A tryptophan on a helix of the target anchors this site, with acidic side chains nearby and a hydrophobic patch on neighbouring strands. The target is a DUF4176 domain-containing protein from Limosilactobacillus, possibly one domain of it, and the binder is an antibody Fv. No design here has been made or assayed, so all structures and outcomes are predictions.

Target sequence: MTKVNLLPMGSLVYLKGGDMKLMIIARGPVFEDDHGETVYADYLGVPHPGGFQPDEGAFFNQDAVDRLIFRGYEDEEEERYQEIYAEWEADLDIKKAKTPE

Starting design: VH: EVQLVESGGGLVQPGKSLKLSCEASGFIIIIYEMHWVRQAPGRGLESVAYILPMSKKQKYADAVKGRFTVSRDNAKNLLFLQMNILKSEDTAMYYCARLDFTRMYWGQGTMVTVSS VL: DIQMTQSPSSLPASLGDRVTINCQASQDIKKALNWYQQKPGKAPKLLIYYARYLQDGVPSRFSGSGSGRDSSFTISSLESEDIGSYYCQQNYKLPITFGPGTKLEIK

Here is the predicted structure of the unmutated complex.
């Protein structure tokens, strides 16, 4: 299924099944899952308002977002980023991480 | 502004050790893919080691496996390359680099010379 | 690992010439290819990323194209400051790998 445009950096969301507010701080992170396989996700988020703590960051995908609280800053640079990201994602040979919960 | 500044290079005898540091500013290193890349004098560029976001697992080029270790200090936002059992073929400019999605951001490099 | 080759290895050219450098990968890398300029004693400078996108602050006389295994880099009109070595680099699969370089010289 064609993915909807990514949320901008700094966006705040609640995830499905959770009560933790997350701020998006990275998009398209490539990482190793619990099985040692290289995968990617739509986002890396950190708890708001405390921010980054190594044990508290979460990788998640768009389909895990329950509610958008705040949409982050956008300008023409974001439009170019979205275009390149779409090409990059279409080219990937690694699997997308499964949505937690 | 993204900046990467390498340090710790120098002249060292074969078989000895050296520790390189890379100070990152303008970003948090643990959430990015970080690389060490080297270039021997008059030669091309080659990957030495890398570490993925949030990972404690490191990857190495075959030529340095078992001798080099990449690590991070999250509190100080530093990336390290511990180089043990240095050989003359390890002589190179060593660059710290960050991968940002499709682009690499590079430091200025620090020179390592392994010579008797 | 993905092997990268470049042609030519050395390229003498005159000011104002159109210059083309080619890069080949040992397997399909899609568009995941960057081009760098390197001056002696300096770190590589990113010019083109993801095959065709111009890095900010890079003059528009530089361009790139290609997909799959074959990519090319072009300087539309050579200027004296363009002397140096040029490298392609794939980041489709780890470890990242580089072409052997092309030395561009003004004759």
């Amino acid at each position: 299924m064609t993915k909807v445009n990514l949320l901008p950096m700094g966006s705040l969301v609640y995830l499905k099944g959770g009560d933790m507010k997350l701020m998006i701080i990275a998009r398209g992170p490539v990482f190793e899952d619990d099985h040692g396989e290289t995968v990617y996700a739509d986002y890396l988020g950190v708890p708001h308002p405390g921010g980054f703590q190594p044990d508290e960051g979460a990788f998640f995908n768009q389909d895990a977002v329950d509610r958008l609280i705040f949409r982050g800053y956008e300008d023409e640079e974001e439009e170019r980023y979205q275009e390149i990201y779409a090409e990059w994602e279409a080219d990937l040979d690694i699997k997308k991480a499964k949505t937690p919960e | 502004e993204v900046q990467l500044v390498e340090s710790g290079g120098g002249l060292v005898q074969p078989g000895k050790s050296l520790k390189l540091s890379c100070e990152a500013s303008g970003f948090i290193i643990i959430i990015y893919e970080m690389h060490w890349v080297r270039q021997a004098p008059g030669r091309g560029l080659e990957s030495v080691a890398y570490i993925l976001p949030m990972s404690k697992k490191q990857k190495y080029a075959d030529a340095v496996k078992g001798r080099f270790t990449v690590s991070r200090d999250n509190a100080k936002n530093l990336l390290f390359l511990q180089m043990n059992i240095l050989k003359s073929e390890d002589t190179a400019m060593y660059y710290c680099a960050r991968l940002d999605f499709t682009r690499m951001y590079w430091g200025q490099g620090t020179m390592v010379t392994v010579s008797s | 690992d993905i092997q990268m080759t470049q042609s030519p290895s050395s390229l003498p050219a005159s000011l104002g010439d159109r210059v083309t450098i080619n890069c080949q990968a040992s397997q399909d890398i899609k568009k995941a290819l960057n081009w760098y300029q390197q001056k002696p004693g300096k770190a590589p400078k990113l010019l083109i990323y993801y095959a065709r996108y111009l890095q900010d602050g890079v003059p528009s006389r530089f361009s790139g194209s290609g997909s799959g295994r074959d990519s090319s880099f072009t300087i539309s009109s050579l200027e004296s400051e363009d002397i140096g070595s040029y490298y392609c680099q794939q980041n489709y699969k780890l470890p990242i790998t580089f072409g052997p370089g092309t030395k561009l010289e003004i004759k």

Numbering runs sequentially along each chain. Binder residues carry the label VH or VL, and unlabelled residues belong to the target. Each mutant is built on and compared with the parent, the best design so far.

The first mutant changes Y to R at position 53 and L to F at position 54 of VL. VL Y53 rests on I84 and hydrogen-bonds to E87, while the backbone of VL L54 bonds to R80. The mutant ranks far lower. It yields no reliable model of the complex, so neither edit can be singled out.

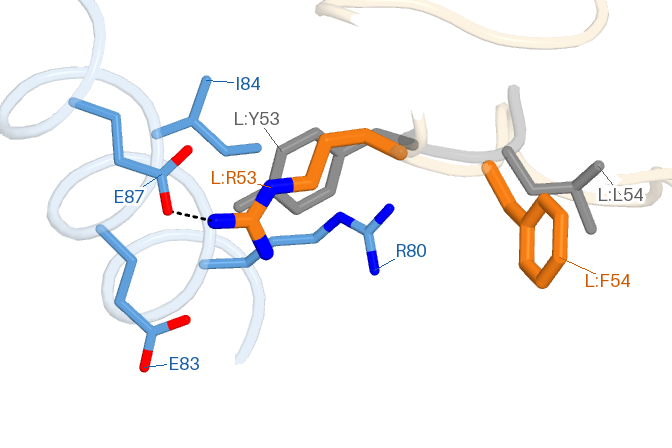
VL Y to R at position 53 and L to F at position 54, near R80, E83, I84 and E87, with old side chains gray, new ones orange and target residues blue. The close-ups each come from a single predicted structure, whose polar contacts are dashed; the text counts only contacts that most of the models share.

In CDR-L1, K to Y at position 30 of VL replaces a lysine lying against D91. The ranking holds about level, and the parent stays. The tyrosine keeps that contact, while VL K31 trades its salt bridge with D91 for one with E87, suggesting that these acids offer alternative pairings.

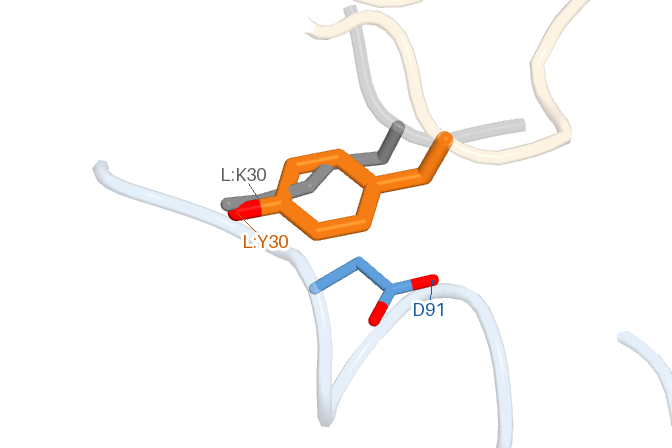
VL K to Y at position 30, beside D91.

VL K93 forms a salt bridge with D93. With K to R at position 93 of VL, predicted binding is essentially unchanged, and the edit is not kept. Arginine makes the same bridge, so either positive side chain seems to serve.

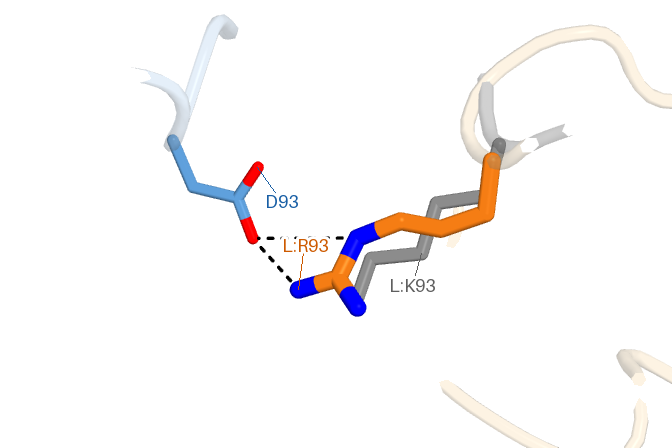
VL K to R at position 93, beside D93.

Next door, L to R at position 94 of VL replaces a leucine with no consistent target contact. This mutant ranks higher and becomes the parent. The arginine only grazes V30, which does not explain the gain, though added positive charge may suit this acidic target.

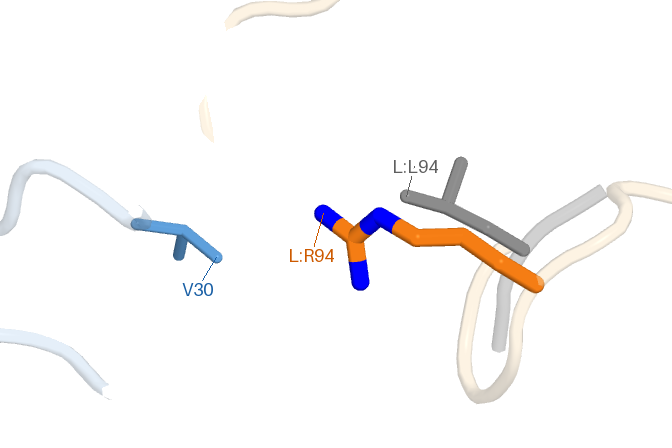
VL L to R at position 94, near V30.

T to L at position 102 of VH comes paired with K to A at position 31 of VL. In the current parent, VH T102 leans on W88 and VL K31 just brushes E87 and D91. The pair ranks about the same and is dropped. Leucine still meets W88 and alanine still skims the acids, so the edits appear to exchange similar contacts.

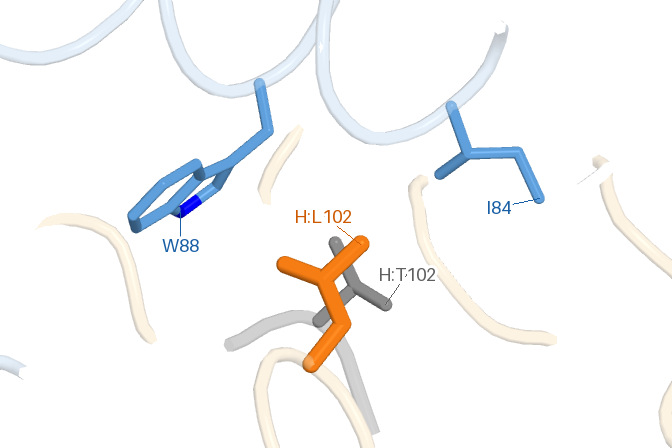
VH T to L at position 102, with I84 and W88.

In CDR-H2, Q to P at position 58 of VH alters a residue that makes no lasting contact with the target. The result is a better predicted binder and the new parent. Proline makes no such contact either, and VH K57 stops resting against E32. The contacts offer no explanation, although proline might stiffen the backbone in a useful shape.

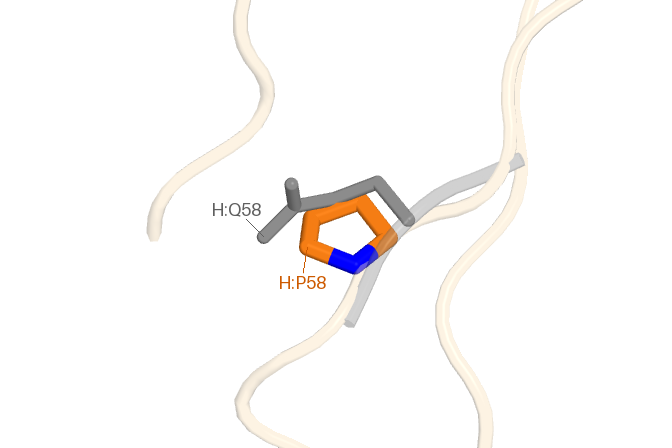
VH Q to P at position 58, with no target residue close enough to draw.

VL Y50 lies across E87, W88 and D91 and hydrogen-bonds to D91. Changing Y to M at position 50 of VL leaves the rank about where it was, and the parent stands. Methionine covers E87 and W88 but gives up D91, while VL K31 gains a salt bridge with E87. The tyrosine's hydrogen bond therefore looks dispensable.

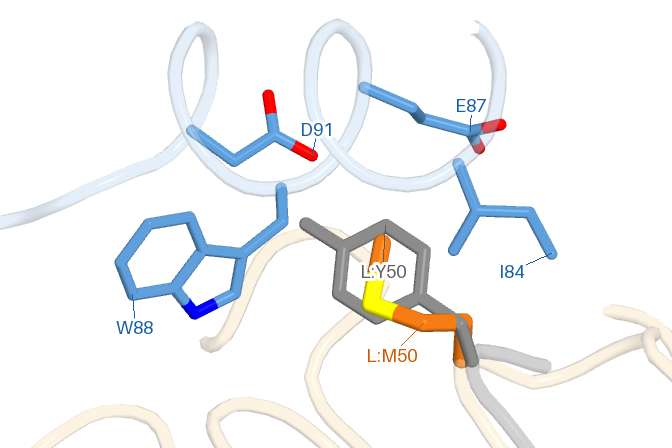
VL Y to M at position 50, with I84, E87, W88 and D91.

E to Y at position 33 of VH replaces a CDR-H1 glutamate in slight contact with V30. A far poorer predicted binder results. The tyrosine finds no stable partner, VH K57 and VH K59 lose their salt bridges with E32, and VH T102 leaves W88. The bulky ring, or the lost charge, may unsettle the surrounding loops.

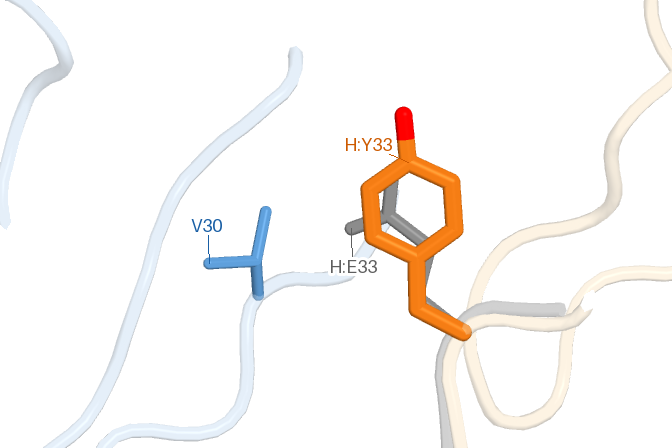
VH E to Y at position 33, near V30.

VH L52 sits against F31, and the next edit is L to P at position 52 of VH. This mutant ranks lower. Proline only skims V30 and F31, VH P53 loses V30, and VH K57 loses its bridge to E32. A short, rigid residue probably cannot preserve both the loop's shape and leucine's fit against the aromatic ring.

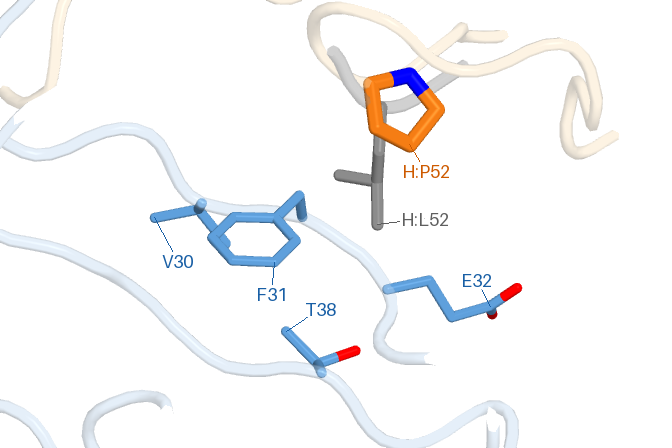
VH L to P at position 52, with V30, F31, E32 and T38.

L to H at position 52 of VH is then combined with Y to F at position 50 of VL, replacing the leucine on F31 and the tyrosine on E87, W88 and D91. The combination falls far below the parent in rank. Histidine touches V30, F31 and E32, phenylalanine keeps E87 and W88, and the salt bridges from VH K57 to E32 and VL K31 to D91 disappear. Since methionine at VL 50 is tolerated without the D91 bond, the polar histidine is the likelier cause, though it is not tried alone.

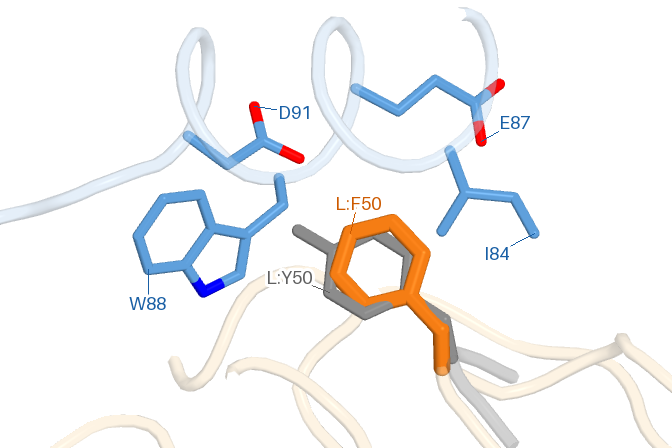
VL Y to F at position 50, with I84, E87, W88 and D91.

Another mutant joins S to R at position 55 of VH with Y to V at position 92 of VL. VH S55 lightly contacts E32, while VL Y92 bonds to the backbone of D91 and rests on D93. It ranks much lower. Arginine gains a bond to the E32 backbone and a salt bridge with D34, but valine scarcely reaches D91 or D93, and bridges to E32, D91 and D93 are lost elsewhere. These losses may outweigh the gains, with the blame unresolved between the edits.

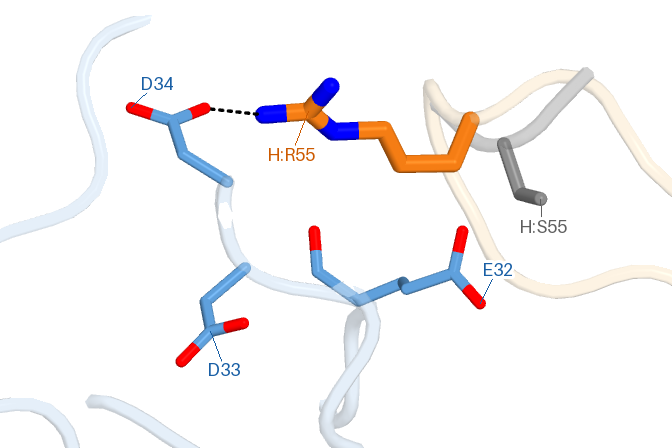
VH S to R at position 55, with E32, D33 and D34.

F to Q at position 101 of VH arrives with Y to H at position 92 of VL. VH F101 nestles among Y81, I84, Y85 and W88, with a backbone hydrogen bond to W88, and VL Y92 contacts D91 and D93. The mutant is a better predicted binder, and both edits are carried forward. Glutamine retains the contacts with Y85 and W88 and adds hydrogen bonds to Y81 and the backbone of R27 and G28, while histidine bonds to D93. The aromatic pocket seems to have polar groups that an amide can satisfy, but neither edit can take sole credit. The bridge from VH K57 to E32 is lost here too, so its loss alone is unlikely to explain the earlier declines.

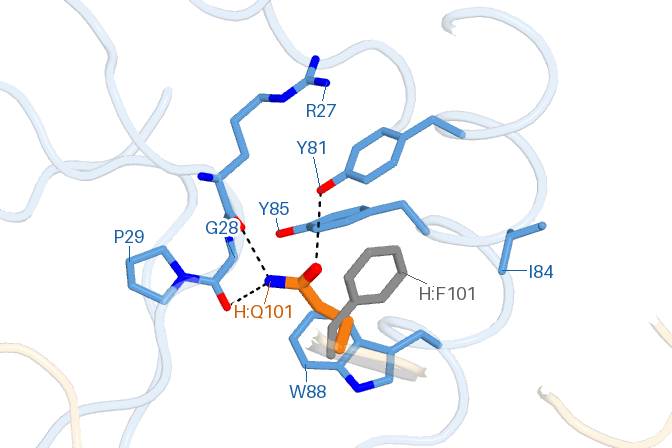
VH F to Q at position 101, with R27, G28, P29, Y81, I84, Y85 and W88.

Y to N at position 32 of VH replaces a tyrosine with no persistent target contact. The rank hardly moves, and the parent is retained. Asparagine also stays clear of the target, which probably explains the indifference.

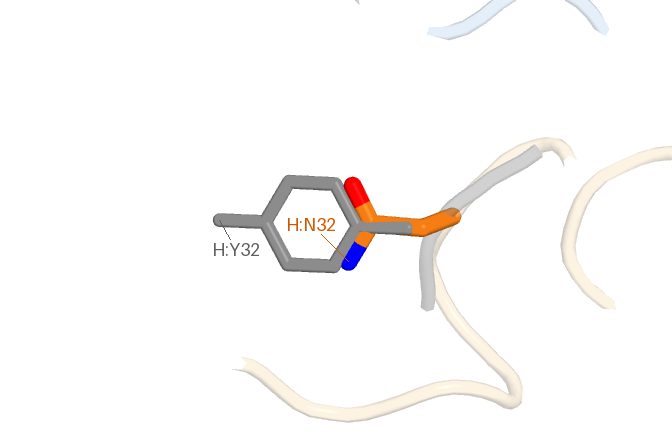
VH Y to N at position 32, with no target residue close enough to draw.

VL Y53 covers I84 and E87 and hydrogen-bonds to the latter. Y to L at position 53 of VL gives a comparable predicted binder and is not adopted. Leucine keeps only I84, suggesting that hydrophobic cover is enough here without the hydroxyl.

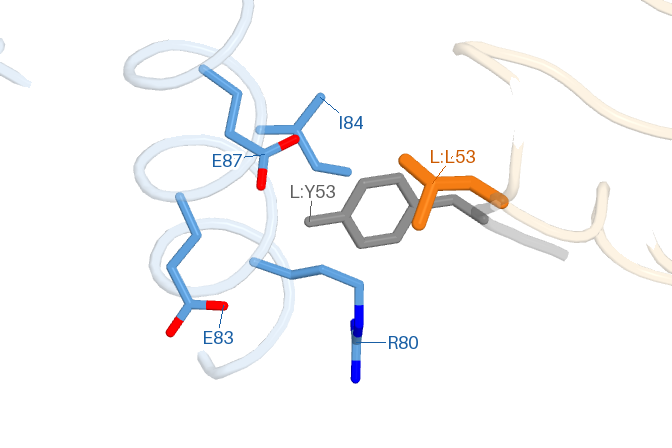
VL Y to L at position 53, with R80, E83, I84 and E87.

E to Y at position 33 of VH returns alongside Y to H at position 53 of VL, replacing the glutamate near V30 and the tyrosine on I84 and E87. This mutant ranks far below the parent. No dependable bound structure emerges. The VH edit is already costly alone, so little can be concluded about the histidine.

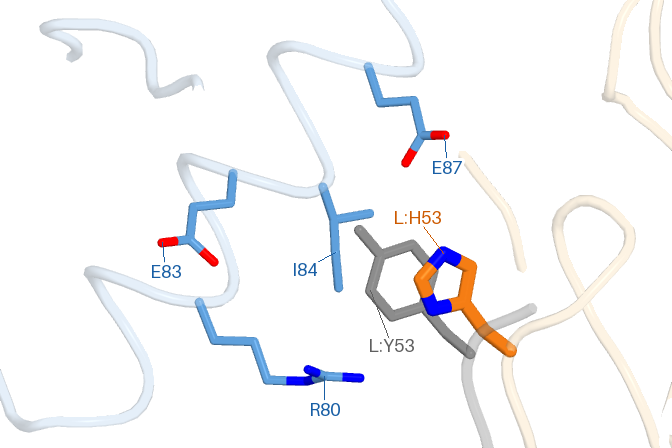
VL Y to H at position 53, with R80, E83, I84 and E87.

The best design carries Q to P at position 58 and F to Q at position 101 of VH, with Y to H at position 92 and L to R at position 94 of VL. It is a far better predicted binder than the start, and its interface is modelled with confidence.

Final design: VH: EVQLVESGGGLVQPGKSLKLSCEASGFIIIIYEMHWVRQAPGRGLESVAYILPMSKKPKYADAVKGRFTVSRDNAKNLLFLQMNILKSEDTAMYYCARLDQTRMYWGQGTMVTVSS VL: DIQMTQSPSSLPASLGDRVTINCQASQDIKKALNWYQQKPGKAPKLLIYYARYLQDGVPSRFSGSGSGRDSSFTISSLESEDIGSYYCQQNHKRPITFGPGTKLEIK

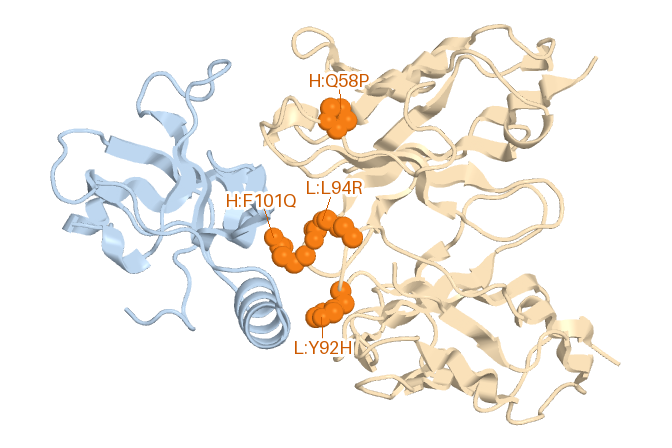
The final complex, with the target pale blue, the binder pale orange and side chains that differ from the start as orange spheres.

The predictions favor a binder that surrounds W88 with VH 101, VH 102 and VL 50. Glutamine at VH 101, reaching R27, G28 and Y81, is favored together with histidine at VL 92, bonded to D93. Along the helix, VL 50 accepts tyrosine or methionine and VL 53 accepts tyrosine or leucine over I84. On the hydrophobic patch, the models keep VH L52 on F31, VH P53 on V30, and VH I30, I31 and M54 around F52, with I25, L44 and F59 also covered.

Lysines and arginines meet the acids E32, E87, D91 and D93, though individual salt bridges can be exchanged or lost. Arginine at VL 94 and proline at VH 58 are favored despite little or no direct contact. The predictions argue against tyrosine at VH 33 and proline at VH 52, and against the pairings of VL R53 with VL F54, VH H52 with VL F50, and VH R55 with VL V92.